The starting design is a 113-residue nanobody that sits against the β-strands of an ADP-ribose pyrophosphatase from Cytophagales and reaches onto a neighbouring loop. All structures and binding effects described here are computed predictions, with no laboratory measurement behind them.

Target sequence: MEKQVEVTVSAIIFNSKHEVLLCQSSKWNNQWVIPGGHVEYSEKLEDALKREVLEETGLNVRDISIASLQESIDSDSFHQPRHMLFIDYFCNTDEVDVQLNDEADRFEWVD

Starting nanobody: DVQLVESGGGLVQPGGSLRLSCAASESISYVPLSAWYRQGPGEQRELVAVIYPGDLKKYADSVKGRFTISRDNAKNMVYLLMSNLRPEDTAVYYCNRGAEIPWGQGTQVTVSS

Modelled complex:
Amino acid sequence: MEKQVEVTVSAIIFNSKHEVLLCQSSKWNNQWVIPGGHVEYSEKLEDALKREVLEETGLNVRDISIASLQESIDSDSFHQPRHMLFIDYFCNTDEVDVQLNDEADRFEWVD
Amino acid sequence: DVQLVESGGGLVQPGGSLRLSCAASESISYVPLSAWYRQGPGEQRELVAVIYPGDLKKYADSVKGRFTISRDNAKNMVYLLMSNLRPEDTAVYYCNRGAEIPWGQGTQVTVSS
């Protein structure tokens, strides 16, 4: 089996009022999260971000800039090794209508 | 299974300070958003503080100016510095490190003279 580096992207989405979108799912212990997901093979990072945000929220985003890049390498002596990159972005939307898919049941724009 | 371990609670006088810590029982992946919640007697668990990527932080109105959330990604730790504590801050405090990780046992904070 080949080991691989997994890459995820996430979005801090601002609206025109400078509020940030949070999503909540009752099937995930009612925790608040920001949209995101895995980058697919042969997919550019910004394209993955736009795809995940559109799929999860119905929003189109622009002005994408990096907020954070984090790397996680699990100790492999006693565990299945994982090598993860987490790339979190700031972005803006001009749209107001949020259309959640099945990953969340609620959303809020937080001032 | 990963378990979250909250610590740093205790009995403290009004006006006092405490620093809560949130660790995981084993190595966990970074998650973009981390938070602290609290639950008082007979109350529902409420959001207290949130830290977003890029060091953006948000707080409940009841704790603004008194509490500070922070994290150390290298140590995989999340903290809540509580200052100027009031009796109304008495609660069990829980951290959140991602939707798939169950709630921990929490850490009791009791503010009493």
């Amino acid at each position: 089996m080949e080991k691989q580096v997994e890459v995820t992207v996430s979005a801090i989405i601002f609206n025109s009022k400078h509020e940030v979108l949070l999503c909540q799912s009752s099937k995930w212990n009612n925790q608040w999260v920001i949209p995101g997901g895995h980058v697919e093979y042969s997919e550019k990072l910004e394209d993955a971000l736009k795809r995940e945000v559109l799929e999860e929220t119905g929003l189109n985003v622009r002005d994408i800039s990096i907020a954070s890049l984090q790397e996680s390498i699990d100790s492999d002596s006693f565990h299945q090794p994982r090598h993860m990159l987490f790339i979190d972005y700031f972005c803006n939307t001009d749209e107001v209508d949020v259309q959640l898919n099945d990953e969340a049941d609620r959303f809020e724009w937080v001032d | 299974d990963v378990q979250l371990v909250e610590s740093g609670g205790g009995l403290v006088q009004p006006g006092g300070s405490l620093r809560l810590s949130c660790a995981a029982s084993e190595s966990i992946s970074y998650v973009p958003l981390s938070a602290w919640y609290r639950q008082g007697p007979g109350e529902q668990r409420e959001l207290v503080a949130v830290i977003y990527p890029g060091d953006l932080k948000k707080y409940a109105d009841s704790v603004k100016g008194r509490f500070t959330i922070s994290r150390d990604n290298a140590k995989n730790m999340v903290y809540l510095l509580m200052s100027n504590l009031r009796p109304e801050d008495t609660a069990v405090y829980y951290c959140n490190r991602g939707a798939e990780i169950p709630w921990g046992q929490g850490t009791q904070v009791t503010v009493s003279s």

Numbering runs sequentially along each chain, not by an antibody scheme. In CDR1, Ser29 rests on target Phe86, Tyr30 lies against target Gln70 and Phe86 and hydrogen-bonds to Asp88, and Pro32 meets target Ser10 and Ile34. In CDR2, Tyr52 covers target Val20, Leu22 and Ile34, Pro53 touches target Ile12, Ile34 and Asp88, and Lys58 bonds to the backbone of target Asp111. CDR3 engages the target loop at Trp28 and Gln31. Each new design is made from the best so far, the template.

The first design, Y30V/P53K, scores far below the starting template. It has no reliable pose, so there are no new contacts to read. Valine cannot make the tyrosine's hydrogen bond to target Asp88, and lysine brings a long, charged chain to where proline met the target's isoleucines. Either could be responsible.

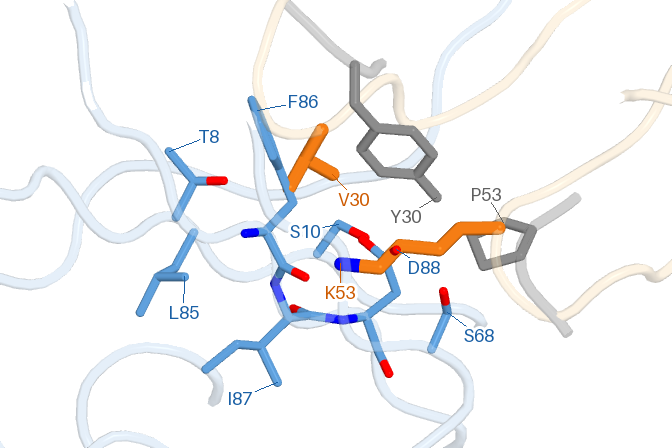
P53K and Y30V laid onto the earlier pose near target Ser68, Phe86 and Asp88, with old side chains gray, new ones orange and target residues blue. These views use one predicted model apiece and draw its polar contacts as dashes; some don't hold up in repeat predictions, and the text doesn't count them.

E26M/I28Y scores level with the template, which stays. Binder Met26 now touches target Asp76, and Tyr28 lies on target Met84 and Phe86, where isoleucine had no stable partner. Nearby, binder Ser29 gives up target Phe86 and gains a backbone hydrogen bond to target Ser72. The added hydrophobic contact looks attractive but brings no net predicted benefit.

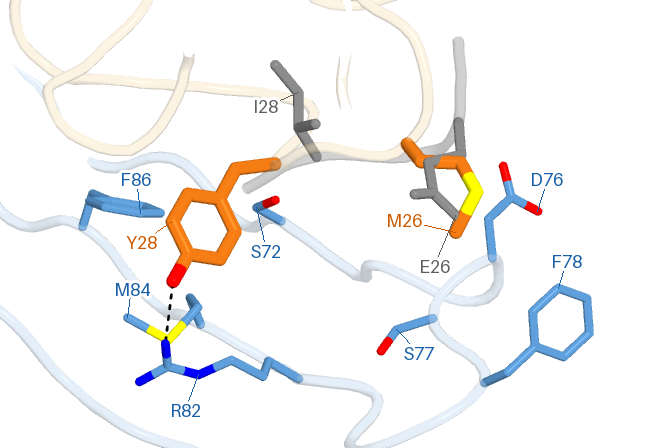
I28Y and E26M beside target Asp76, Met84 and Phe86.

S29A/K58R scores above the template and replaces it. Where lysine bonded to the backbone of target Asp111, Arg58 bonds to the backbone of target His18 and lies along Val110 and Asp111. Its broad guanidinium group may bridge these segments better than a single amine. Binder Ala29 also finds new partners, leaving target Phe86 for Phe78 and a backbone hydrogen bond to Ser77, so the credit cannot be divided.

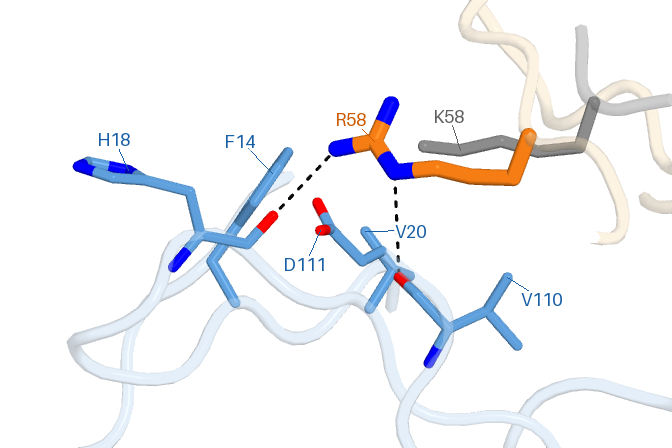
K58R among target His18, Val110 and Asp111.

With G54Q/A99P, the design scores below the template. Binder Gly54 only grazed the target, whereas glutamine bonds to the backbone of target Ala67 and leans on Phe90. Binder Pro99 keeps target Trp28 but loses alanine's backbone hydrogen bond to target Gln31, as one might expect of a residue without an amide hydrogen. Binder Tyr52 also slips off target Ile34. With gains and losses mixed, the cause is unclear.

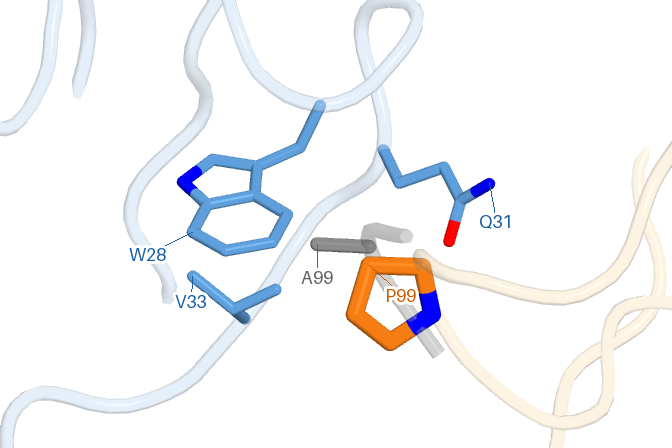
A99P next to target Trp28, Gln31 and Val33.

S27K/E100T scores below the template. Lys27 loses serine's faint contact with target Asp76 and Ser77, while Thr100 merely brushes target Trp28, which glutamate does not hold in this template. The cost may be indirect: binder Pro32 leaves target Ser10 and Ile34, and binder Asp61 comes close to the like charge of target Asp111.

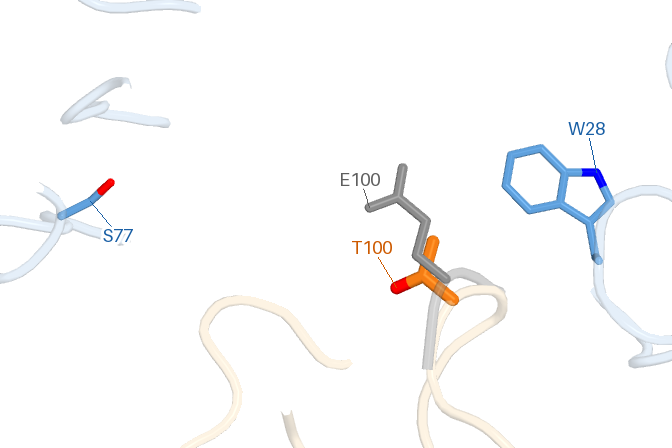
E100T with target Trp28 and Ser77.

The pair Y30F/A99G scores far below the template and cannot be placed on the target with confidence. Phenylalanine keeps the ring of binder Tyr30 but lacks the hydroxyl that bonded to target Asp88. Glycine removes the methyl group beside target Trp28 and may loosen CDR3. Both changes are chemically small, and this design does not separate them.

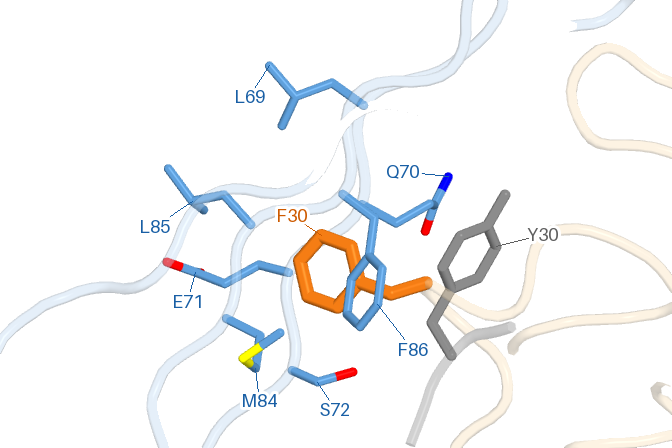
Y30F laid onto the earlier pose, near target Gln70, Met84 and Phe86.

Y59F/I101V scores below the template. Binder position 59 goes from no stable contact to skimming target Asp111, and Val101 keeps the backbone hydrogen bond that isoleucine made to target Gln31. Elsewhere, binder Pro53 loses target Ile34 while binder Leu33 gains target Val33. These contacts do not readily explain the drop.

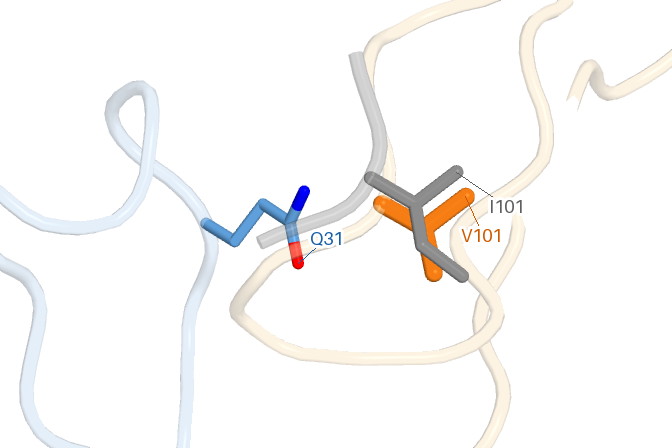
I101V beside target Gln31.

Y52F/A99P scores above the template, and both swaps are carried forward. Phe52 covers the same target residues as the tyrosine did: Ile12, Val20, Leu22 and Ile34. So aliphatic a patch plausibly suits a ring with no hydroxyl to bury. Pro99 trades the bond to target Gln31 for contact with target Val33 alongside Trp28, and binder Leu33 joins it on Val33, although binder Pro32 loses contacts. A99P scored below the template when paired with G54Q, which hints that Phe52 helps, but neither swap is tested alone.

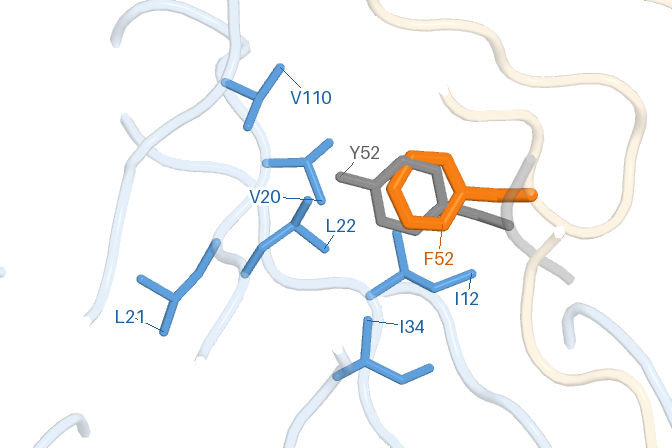
Y52F against target Ile12, Val20, Leu22 and Ile34.

E26S/Y30K scores below this new template. Ser26 removes a negative charge from beside target Asp76, which ought to be harmless or helpful. Lys30, however, only grazes target Phe86, losing the tyrosine's packing there and on target Gln70, along with its bond to Asp88. No salt bridge to that aspartate appears, so the missing tyrosine is the likelier cause.

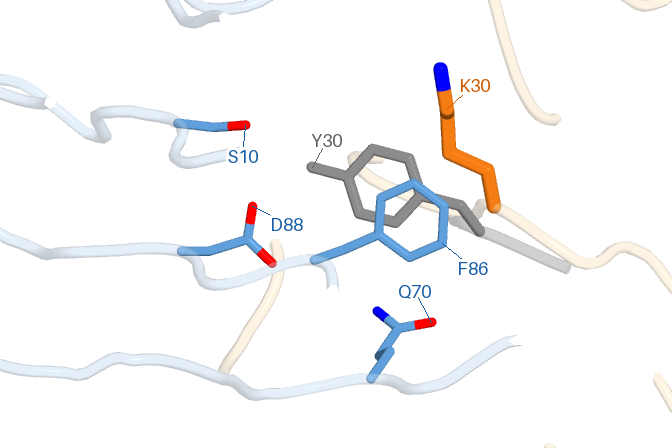
Y30K near target Gln70, Phe86 and Asp88.

Combining Y30K/F52Y gives a design that scores far below the template, with no dependable pose. Lysine again displaces the ring that lay on target Gln70 and Phe86, and a hydroxyl returns to the aliphatic patch around target Val20. Each residue has appeared in a design that kept its pose, so the trouble may come from disturbing both sites together.

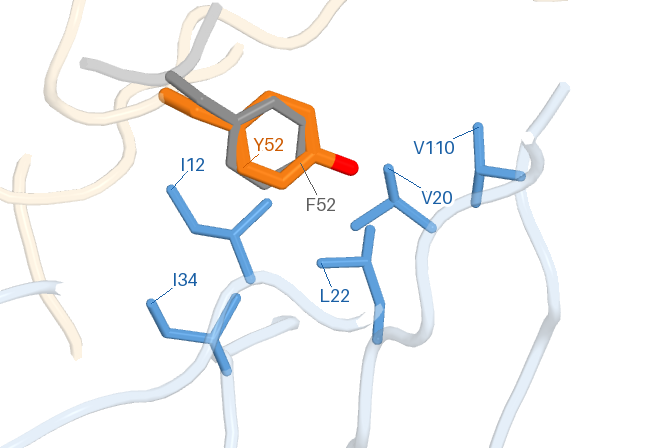
F52Y with target Ile12, Val20, Leu22 and Ile34.

A29S/G54Q scores above the template and takes its place. Binder position 29 returns to serine and only skims the target around Ser72, much as alanine did in the outgoing template. Gln54 reaches surface that glycine left unused, bonding to the backbone of target Ala67 and resting on Phe90. Binder Tyr30 gains a hydrogen bond to target Ser68 and binder Pro32 recovers target Ile34, while binder Pro53 leaves target Asp88. The glutamine is a tempting explanation, but it made the same contacts in G54Q/A99P, so any benefit seems to depend on its surroundings.

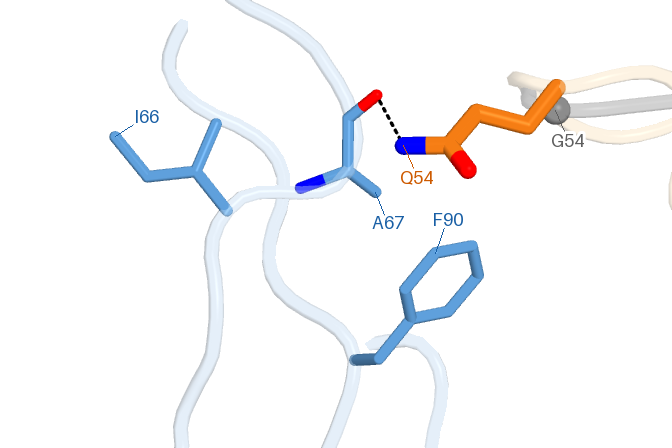
G54Q beside target Ile66, Ala67 and Phe90.

K57T/E100G scores about even with the template and is not kept. Neither lysine nor threonine at binder position 57 holds the target, and Gly100 just brushes target Trp28, where glutamate had no lasting contact. Binder Pro53 regains target Asp88 as binder Tyr30 loses its bond to target Ser68. The side chains removed appear to matter little here.

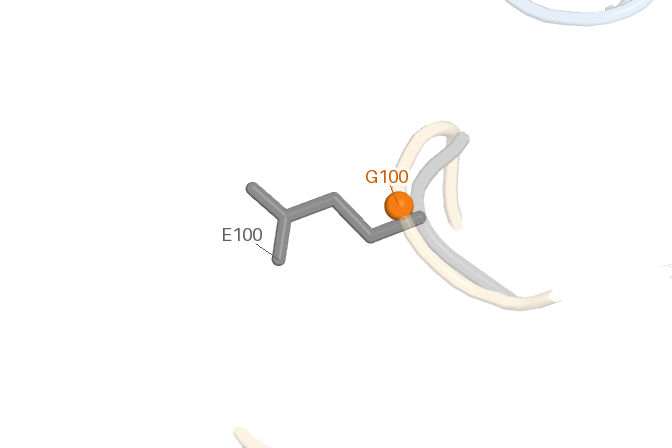
E100G, with no target residue close enough to be drawn.

The S29L/P53S design scores below the template. Leu29 comes near target Ser72, Met84 and Phe86 without settling on them. Ser53 keeps target Ala67 and adds a hydrogen bond to Asp88, but gives up proline's contact with target Ile12 and Ser68. Binder Tyr30 also loses its bond to that serine. The new polar contact probably does not repay the loss of a rigid, nonpolar ring.

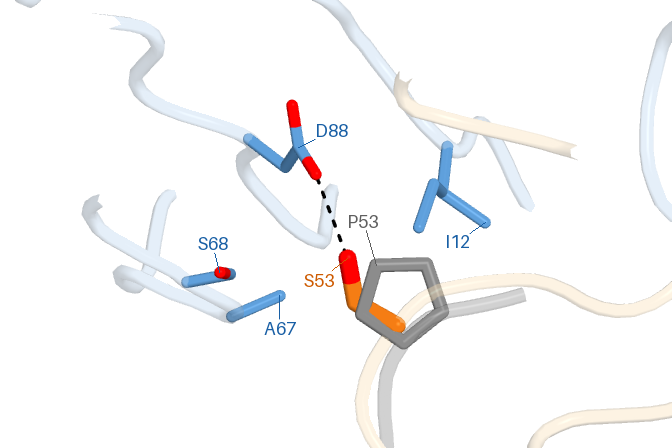
P53S among target Ile12, Ala67, Ser68 and Asp88.

F52Y/P53H scores far below the template, and its placement on the target is uncertain. In the template, binder Phe52 and Pro53 sit side by side over target Ile12. Histidine is larger and more polar than proline and may not fit against target Ala67 and Ser68. Since earlier templates accommodate Tyr52, histidine is the stronger suspect, though the hydroxyl may add to the cost.

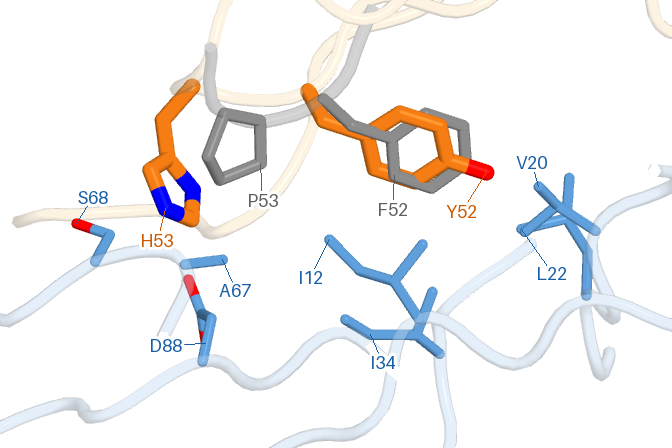
P53H and F52Y near target Ile12, Val20, Leu22, Ala67 and Ser68.

Y30V/I101S scores below the template. Val30 still touches target Gln70, but loses the packing on target Phe86 and the hydrogen bonds to Ser68 and Asp88. Binder position 101 only skims target Gln31 before and after. The contacts therefore point to position 30, where valine offers neither the reach nor the hydroxyl of tyrosine.

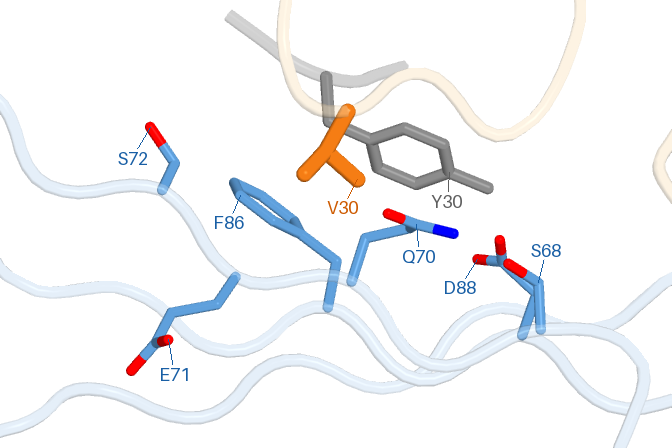
Y30V with target Ser68, Gln70, Phe86 and Asp88.

With F52V/N96Y, the design scores far below the template and yields no trustworthy pose. Valine is probably too short to cover target Ile12, Val20 and Leu22 as phenylalanine did. Tyrosine puts a bulky ring where binder Asn96 hydrogen-bonded to target Gln31. Damage at either site could account for the result.

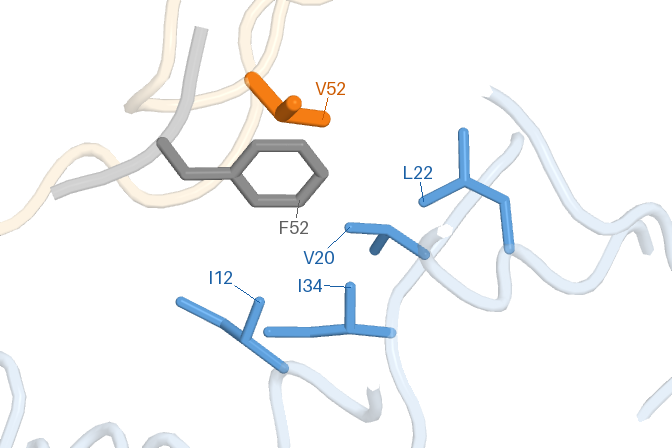
F52V facing target Ile12, Val20, Leu22 and Ile34.

The best design overall is the template produced by A29S/G54Q. It differs from the start by Y52F/G54Q/K58R/A99P, with position 29 back at serine. It scores far above the starting nanobody, and its interface is predicted with confidence.

Final nanobody: DVQLVESGGGLVQPGGSLRLSCAASESISYVPLSAWYRQGPGEQRELVAVIFPQDLKRYADSVKGRFTISRDNAKNMVYLLMSNLRPEDTAVYYCNRGPEIPWGQGTQVTVSS

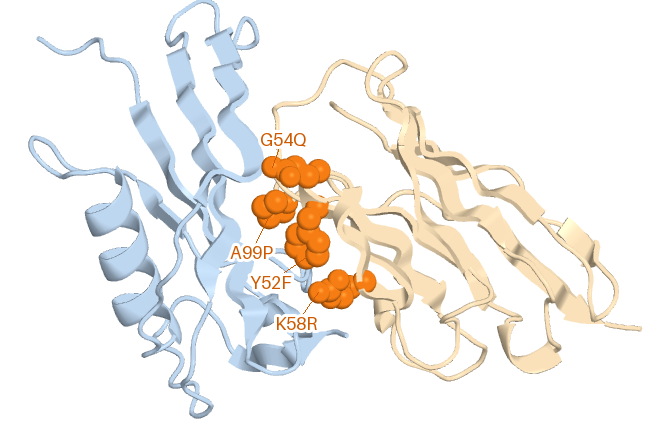
The whole final complex, with the target pale blue, the binder pale orange and the side chains that differ from the start as orange spheres.

Against this target, the predictions favor aromatic residues matched to their surroundings. At binder position 30 they favor tyrosine, with its ring on target Gln70 and Phe86 and hydrogen bonds to Ser68 and Asp88. Every design with valine, lysine or phenylalanine there scores below its template, though always alongside another swap. At binder position 52 they favor phenylalanine over the nonpolar patch of target Ile12, Val20 and Leu22, followed by a compact proline at 53.

Around this core, the favored design uses long polar side chains to reach the target's backbone: binder Gln54 to target Ala67, and binder Arg58 to target His18 and Val110. On the target loop, binder Pro99 lies against Trp28 and Val33, and binder Asn96 bonds to Gln31. The framework also takes part, with binder Tyr37 and Leu47 on target Trp32 and binder Lys64 in a salt bridge with target Asp111. The retained swaps are best treated as a set, since Gln54 and Pro99 do not help in every background.

The predictions argue against replacing binder Tyr30, putting polar or bulky residues at 53, and shrinking the side chain at 52 or restoring its hydroxyl. Extra hydrophobic bulk at binder positions 26 and 28 brings no predicted gain, and neither does removing the charges at 57 and 100.